Editing a nanobody against a DUF4440 domain-containing protein

A phenylalanine lies among a few aliphatic side chains on an otherwise highly charged face of the target, a DUF4440 domain-containing protein from Alphaproteobacteria. A 125-residue nanobody was modelled against this face, touching it mostly through its CDR3 loop. Nothing was measured in a laboratory: all structures and binding effects are computational predictions.

Target sequence: MRSTGARDHEELKRLNARINDAENRGDRVFLAAVLAPKFAFQRADPERTVDDAGTFLQKVAPGGERTIRVLKPIQLFNDRALVQCIVTQGGRDYHNLRLFVRRDEEWKLLAWANEPH

Starting nanobody: QVQLVESGGGVVQTGDSLMLSCTVSGHIFSTSAMGWFRQTPRKQREFVAAINSNGSDTIYGNSVKGRFTVSRDNAKNMVYLRMNSLKPEDTAVYFCAVDKEPGIIFRIALLYDYWGQGTQVTVSS

The predicted pose of the binder on its target:
């Protein structure tokens, strides 16, 4: 491990804030860059839809006013990290679980699930 | 407006040394962390080195540690990358980048706010 746990925590916290901002702006370029290969996102809908990266990116659009609160602790496991956050959009809260993996010394988002809070 | 301009790239031989420079225009340099990244056609962008705003802390990518040194001159708004013992694997376009938020220096390219256009370094075997 080449960085301290404090650096990893701050990197992940700031990365999740930037993901939230990118979703609000519709910034597909940023979002595509943060996704790991084989990315999967299980949605909160009744059918538990699972989007791959292409489907997720196709659904990204500007105009959401998402706010994010990253929950403590961020759980670090060598080259894996679990981040929980509450995202508020449209007056509704969603509990989000995001699994990050380290690739080429950078954190990438591999798996994401949310549910109504 | 922030502009970053890299210079000092070129073609060199295995074992040579080279120093890259990055000039940063605009008012944010002295409060910003600086990073160096590199890009090859075959690989994703790779972290090379970073230095905090006052130069007191540096970090290096695994593939360059012990061979490369990052430094800065805040009076001149410049950051440098001295590359020693160059290998063909170091061939890449090198980019400097600014992280305008003070604090811990980061290795993640997506956390850097402003980027230069890059300078090519080619190391012949």
């Amino acid at each position: 491990m080449r960085s301290t746990g404090a650096r990893d925590h701050e990197e992940l916290k700031r990365l999740n804030a930037r993901i939230n901002d990118a979703e609000n702006r519709g910034d597909r370029v940023f979002l595509a860059a943060v996704l790991a290969p084989k990315f999967a996102f299980q949605r909160a809908d009744p059918e538990r839809t699972v989007d791959d990266a292409g489907t997720f990116l196709q659904k990204v659009a500007p105009g959401g006013e998402r706010t994010i609160r990253v929950l403590k602790p961020i759980q670090l496991f060598n080259d894996r990290a679990l981040v929980q956050c509450i995202v508020t959009q449209g007056g509704r809260d969603y509990h989000n679980l995001r699994l990050f993996v380290r690739r080429d010394e950078e954190w990438k988002l591999l798996a994401w699930a949310n549910e109504p809070h | 407006q922030v502009q970053l301009v890299e210079s000092g790239g070129g073609v060199v031989q295995t074992g040579d040394s080279l120093m890259l420079s990055c000039t940063v225009s605009g008012h944010i340099f002295s409060t910003s962390a600086m990073g160096w990244f590199r890009q090859t056609p075959r690989k994703q962008r790779e972290f090379v080195a970073a230095i905090n705003s006052n130069g007191s802390d540096t970090i290096y990518g695994n593939s360059v540690k012990g061979r490369f040194t990052v430094s800065r001159d805040n009076a001149k708004n410049m950051v440098y990358l001295r590359m020693n013992s160059l290998k063909p694997e170091d061939t890449a376009v090198y980019f400097c980048a600014v992280d305008k938020e003070p604090g811990i220096i980061f290795r993640i390219a997506l956390l850097y706010d402003y980027w230069g256009q890059g300078t090519q370094v080619t190391v012949s075997s």

Residues are numbered sequentially along each chain, without an antibody numbering scheme. Every edit was made in the nanobody, in CDR3 unless noted, and each round was compared with the template, the best design up to that point.

The first round made I108S, replacing an isoleucine that rested against target E11, E106 and W107. The edit was predicted to improve binding, and it entered the template. The serine only grazed target E11, L15 and E106, and binder R107 lost its bonds to target D8 and E11. These losses do not explain the gain, though a small polar residue may sit more comfortably between glutamates than a greasy one.

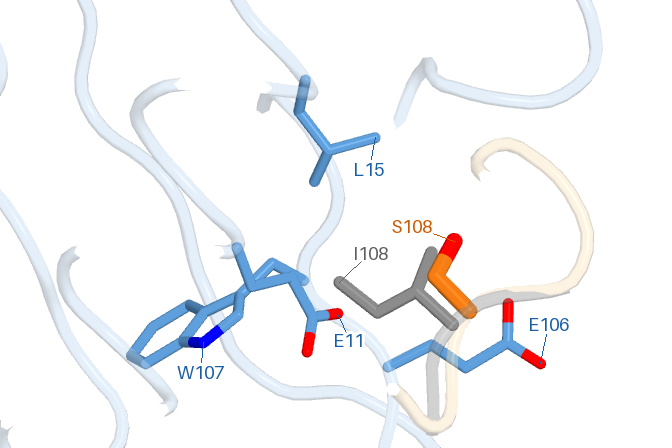
I108S near target E11, L15, E106 and W107, with the old side chain in gray, the new one in orange and target residues in blue. In every panel, a dashed line is a polar contact in that particular model; the text counts only contacts that most of the models share.

Y112T replaced a tyrosine that made only glancing contact with target R18. The short version: likely worse binding, so the tyrosine stayed. Threonine touched R18 just as lightly. Elsewhere, hydrogen bonds to target E106 appeared, while binder E101 lost its salt bridge to target R14. The tyrosine may help shape the loop.

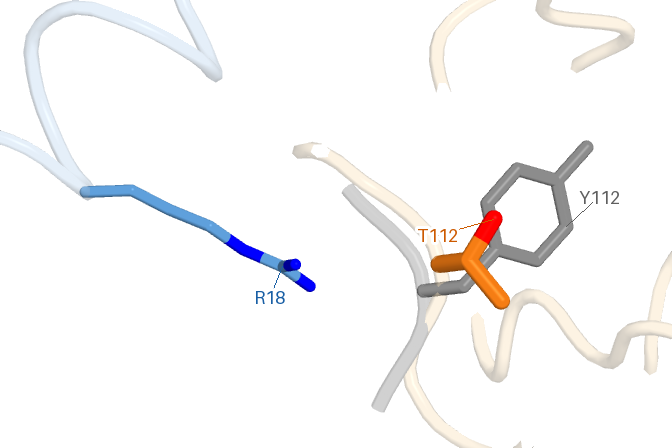
Y112T beside target R18.

L111H changed a leucine that lay against E11, R14, L15 and R18 on a target helix. It was expected to lower affinity and was set aside. Histidine kept most of those contacts and added a hydrogen bond to E11, but lost a backbone hydrogen bond to R14. A polar ring probably fits less well than leucine against L15 and the hydrocarbon stems of the arginines.

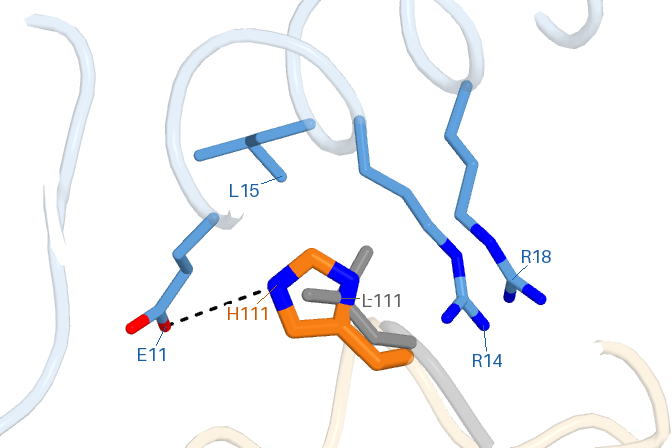
L111H with target E11, R14, L15 and R18.

Next came L110R. This leucine nestled among target L15, F30, A33 and V34, with its backbone hydrogen-bonded to target R18. The predicted effect on binding was strongly negative, and the template was unchanged. The variant could not be placed reliably on the target, so its contacts are unknown. Pushing a charge into a hydrophobic patch was the likely problem.

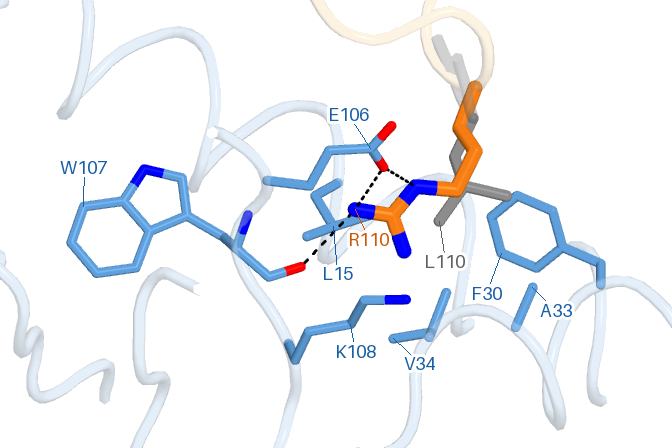
L110R with target L15, F30, A33, V34 and the nearby E106, W107 and K108.

A109R replaced an alanine that just brushed target E106. When binding was modelled, the result was a gain over the template, and the arginine was kept. It lay along E106, forming a salt bridge and a backbone hydrogen bond with it. That pairing apparently outweighed both the like charge of nearby target K108 and the loss of contact between framework residue N62 and target E105.

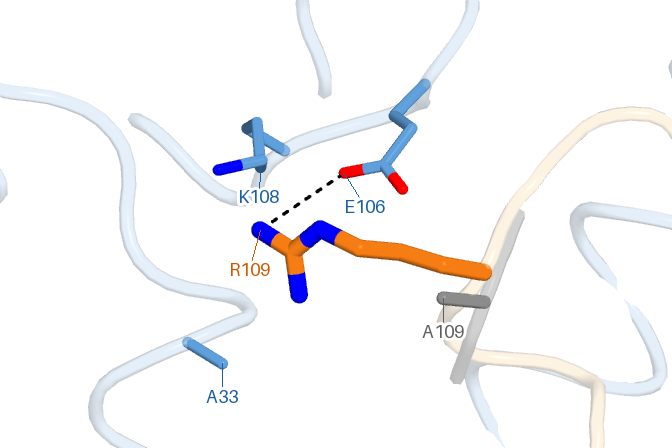
A109R with target A33, E106 and K108.

F106A removed a ring that lay across target R7, E10, E11 and R14. The edit was computed to strengthen binding and was carried forward. Alanine hardly reached E11 and R14, but binder I59, in CDR2, gained contact with target R7, and binder N62 returned to target E105. Although binder E101 and I105 each lost a bond, shedding the ring may have let the nanobody settle better on this charged surface.

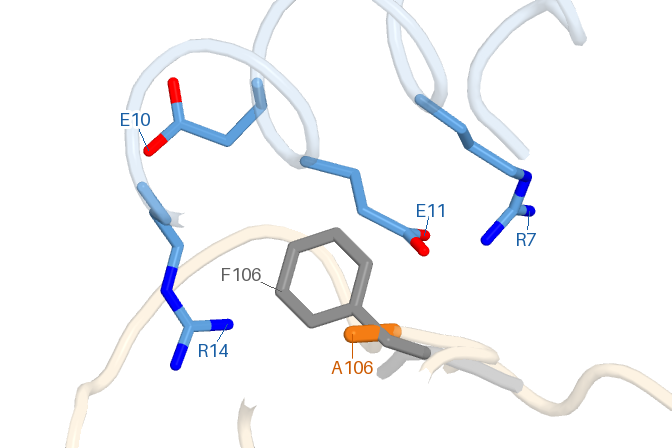
F106A with target R7, E10, E11 and R14.

The following round combined R109A and L110N, altering the arginine paired with target E106 and the leucine in the hydrophobic patch. In short, binding was likely much worse, and neither edit was kept. No trustworthy binding arrangement emerged. Alanine at 109 had been compatible with a docked complex earlier, which casts suspicion on the polar asparagine, but L110N was not tested alone.

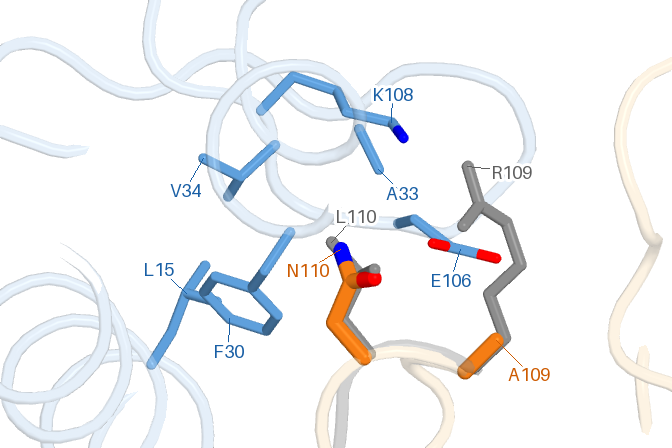
L110N and R109A with target L15, F30, A33, V34, E106 and K108.

T31D changed a CDR1 threonine that had no lasting contact with the target. It was expected to leave affinity about the same, and the template stood. The aspartate found no partner either, presumably because this position lies away from the interface.

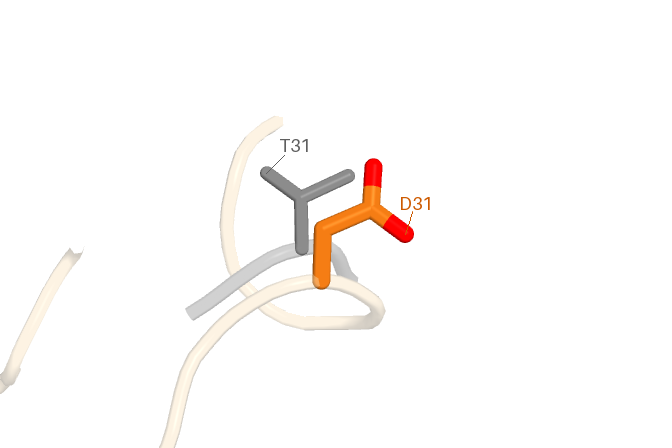
T31D, with no target residue close enough to be drawn.

R107D reversed the charge of an arginine that formed a salt bridge with target E105 and a backbone hydrogen bond with target E11. Its computed effect on binding was sharply negative, so the arginine remained. The backbone bond survived, but the aspartate now sat near the like charge of E11. Binder D57 also lost its salt bridge to target R7, and binder N62 let go of E105. This acidic part of the target probably repels another acid.

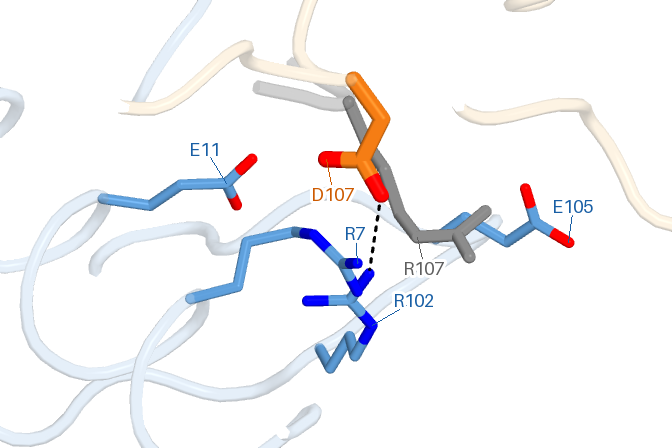
R107D with target R7, E11, R102 and E105.

T31D then returned together with I104G. The threonine had no steady partner, while the isoleucine leaned on target R2, R7 and E10. Modelled binding showed a gain over the template, and both edits were adopted. Binder D31 still made no steady contact, the glycine skimmed target R14, and binder I105 came to rest on target R7. Since T31D alone had been neutral, I104G was the likelier cause, perhaps by freeing the loop to reposition I105.

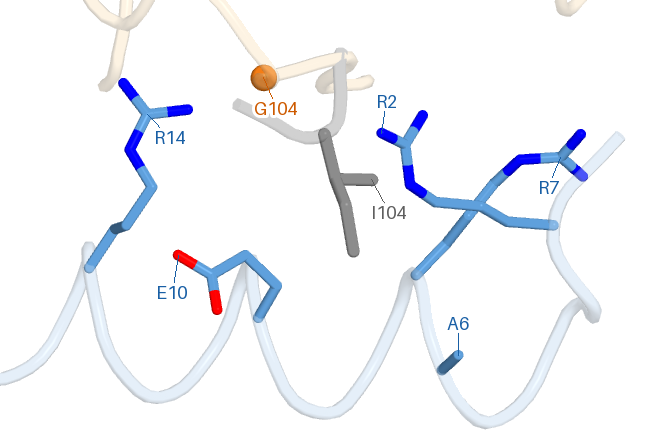
I104G with target R2, A6, R7, E10 and R14.

L111V shortened the leucine lying against target E11, R14, L15 and R18. It was predicted to weaken binding greatly and was dropped. Valine still reached R14, L15 and R18, with a backbone hydrogen bond to R18, but no longer met E11. Taken with the histidine result, this suggests that the position needs leucine's length and shape as well as a nonpolar character.

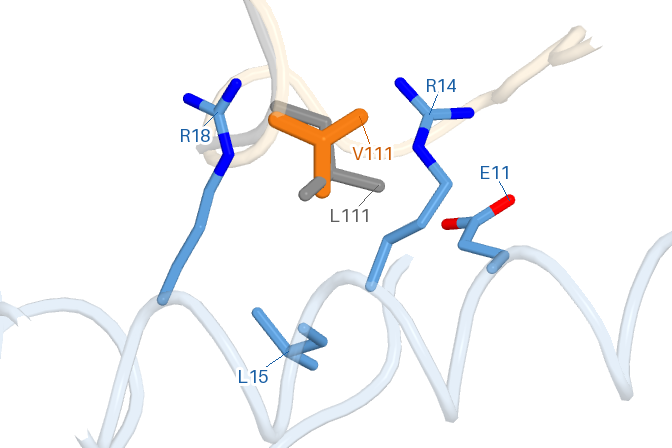
L111V with target E11, R14, L15 and R18.

L110G and D113G together removed the leucine in the hydrophobic patch and an aspartate salt-bridged to target R18. The verdict was likely far worse binding, and the template kept both residues. Binder G110 made only faint contact with target R18 and F30, and G113 had no stable partner. New contacts from binder A106 and S108 to target E11 evidently did not compensate. Either loss could have mattered, and this round cannot separate them.

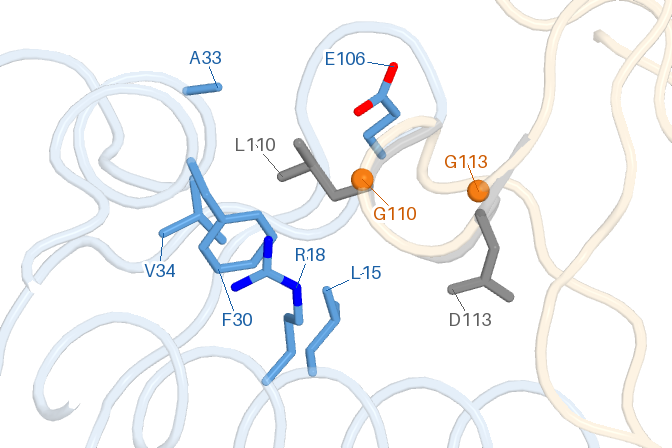
L110G and D113G with target L15, R18, F30, A33, V34 and E106.

R109W exchanged the arginine paired with target E106 for tryptophan. The swap was expected to reduce affinity and was not retained. The ring settled against target A33 instead, and binder I105 lost touch with target R7. The new hydrophobic contact seems to have been worth less than the salt bridge.

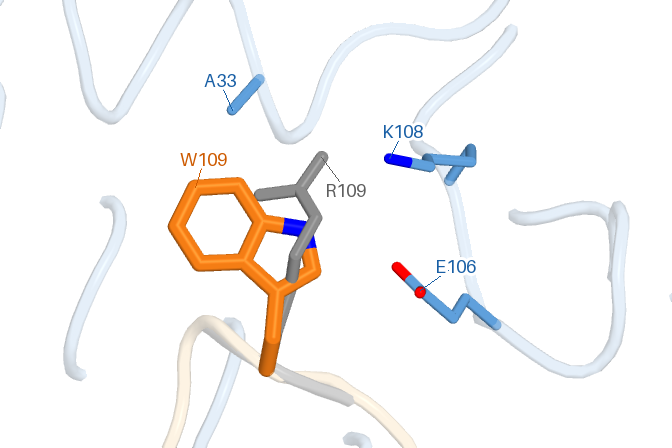
R109W with target A33, E106 and K108.

L110Y put an aromatic ring in place of the leucine contacting target L15, F30, A33 and V34. The predicted effect on binding was heavily negative, so leucine stayed. Tyrosine kept the backbone bond to target R18 and reached F30, A33, V34 and E106, but both it and binder L111 were now out of contact with target L15. The patch appears to suit a medium-sized aliphatic side chain, and the larger ring may have pried the loop away.

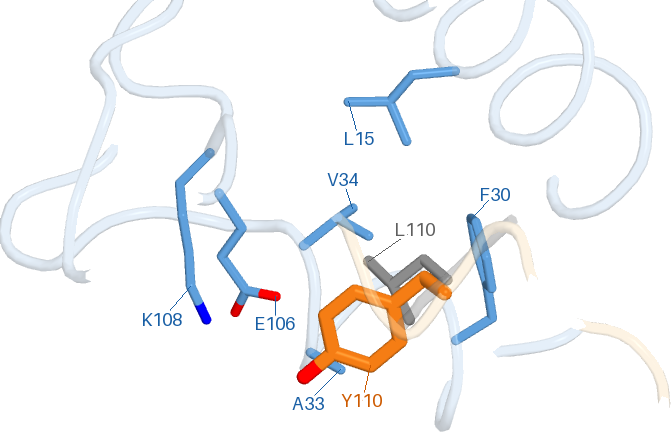
L110Y with target L15, F30, A33, V34, E106 and K108.

G103Q added a side chain where glycine only just met target R2. Computed binding was roughly level with the template, which was left as it was. Glutamine touched R2 no more firmly. Binder E101 moved away from the like charge of target E10, while binder I105 lost contact with target R7, changes that may have been minor or cancelled out.

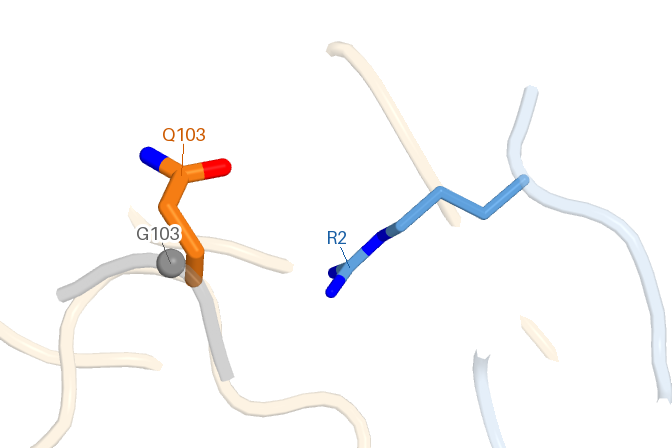
G103Q beside target R2.

S108R enlarged a serine that by now touched target E106 and made a backbone hydrogen bond to target E11. Put briefly, binding was likely worse, and the serine was kept. The arginine formed salt bridges with target D8 and E11, as did binder R107, and it contacted target E105, E106 and W107. However, it approached the positive charge of target R102, and binder N62 lost its hold on E105. As with the original isoleucine, bulk here may cost more than its extra contacts return.

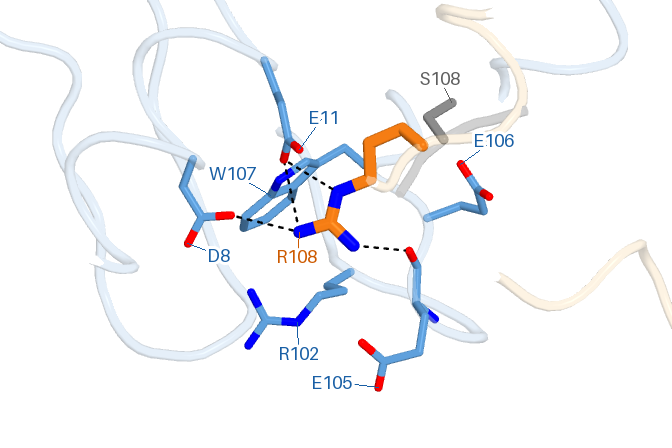
S108R with target D8, E11, R102, E105, E106 and W107.

D99Q and R109L neutralized two residues that formed salt bridges, with target R14 and E106 respectively. The pair was expected to lower affinity and was discarded. Glutamine kept a hydrogen bond to R14, while leucine scarcely reached E106. Losing the charge pairs is a plausible reason, though the share of each edit is unknown.

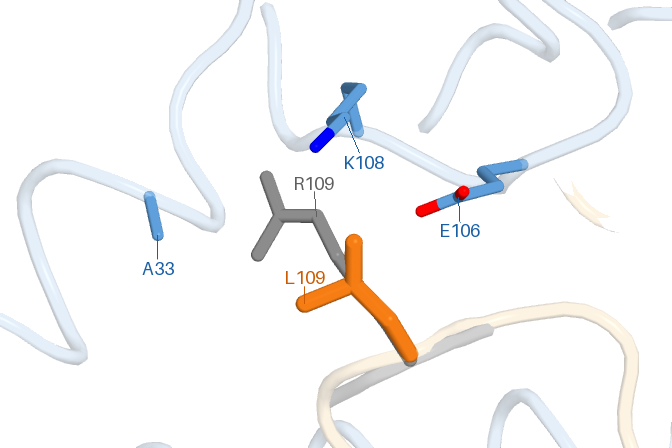
R109L with target A33, E106 and K108.

The best design overall carried T31D, I104G, F106A, I108S and A109R. It was predicted to bind far better than the starting nanobody, with a confidently modelled interface.

Final nanobody: QVQLVESGGGVVQTGDSLMLSCTVSGHIFSDSAMGWFRQTPRKQREFVAAINSNGSDTIYGNSVKGRFTVSRDNAKNMVYLRMNSLKPEDTAVYFCAVDKEPGGIARSRLLYDYWGQGTQVTVSS

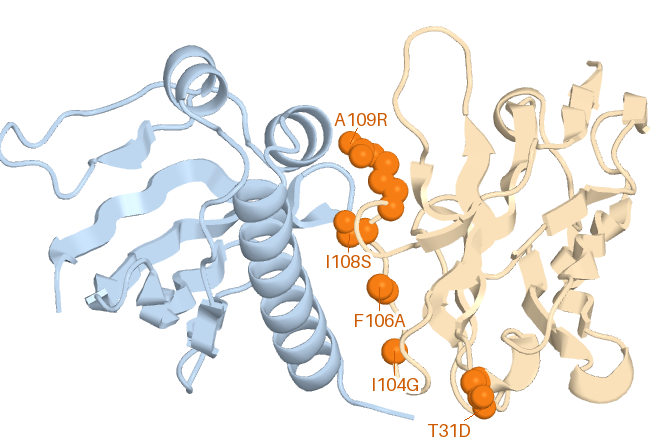
The final complex, with the target in pale blue, the nanobody in pale orange and the side chains that differ from the start as orange spheres.

For this target, the predictions favor two leucines at the heart of the interface: binder L110 in the patch formed by target L15, F30, A33 and V34, and binder L111 against target E11, R14, L15 and R18. Around them they favor complementary charges, with arginines at binder 107 and 109 facing target E105 and E106. Aspartates at binder 57, 99 and 113 pair with target R7, R14 and R18 in the final model, although none was edited on its own.

The predictions also favor small residues at binder 104, 106 and 108, even at the price of direct contacts, and tyrosine over threonine at 112. Binder positions 31 and 103 seemed indifferent to the edits tried. They argue against changing the size or polarity of either leucine, placing an acid at 107, trading the arginine at 109 for a hydrophobic residue, or crowding 108 to collect more salt bridges.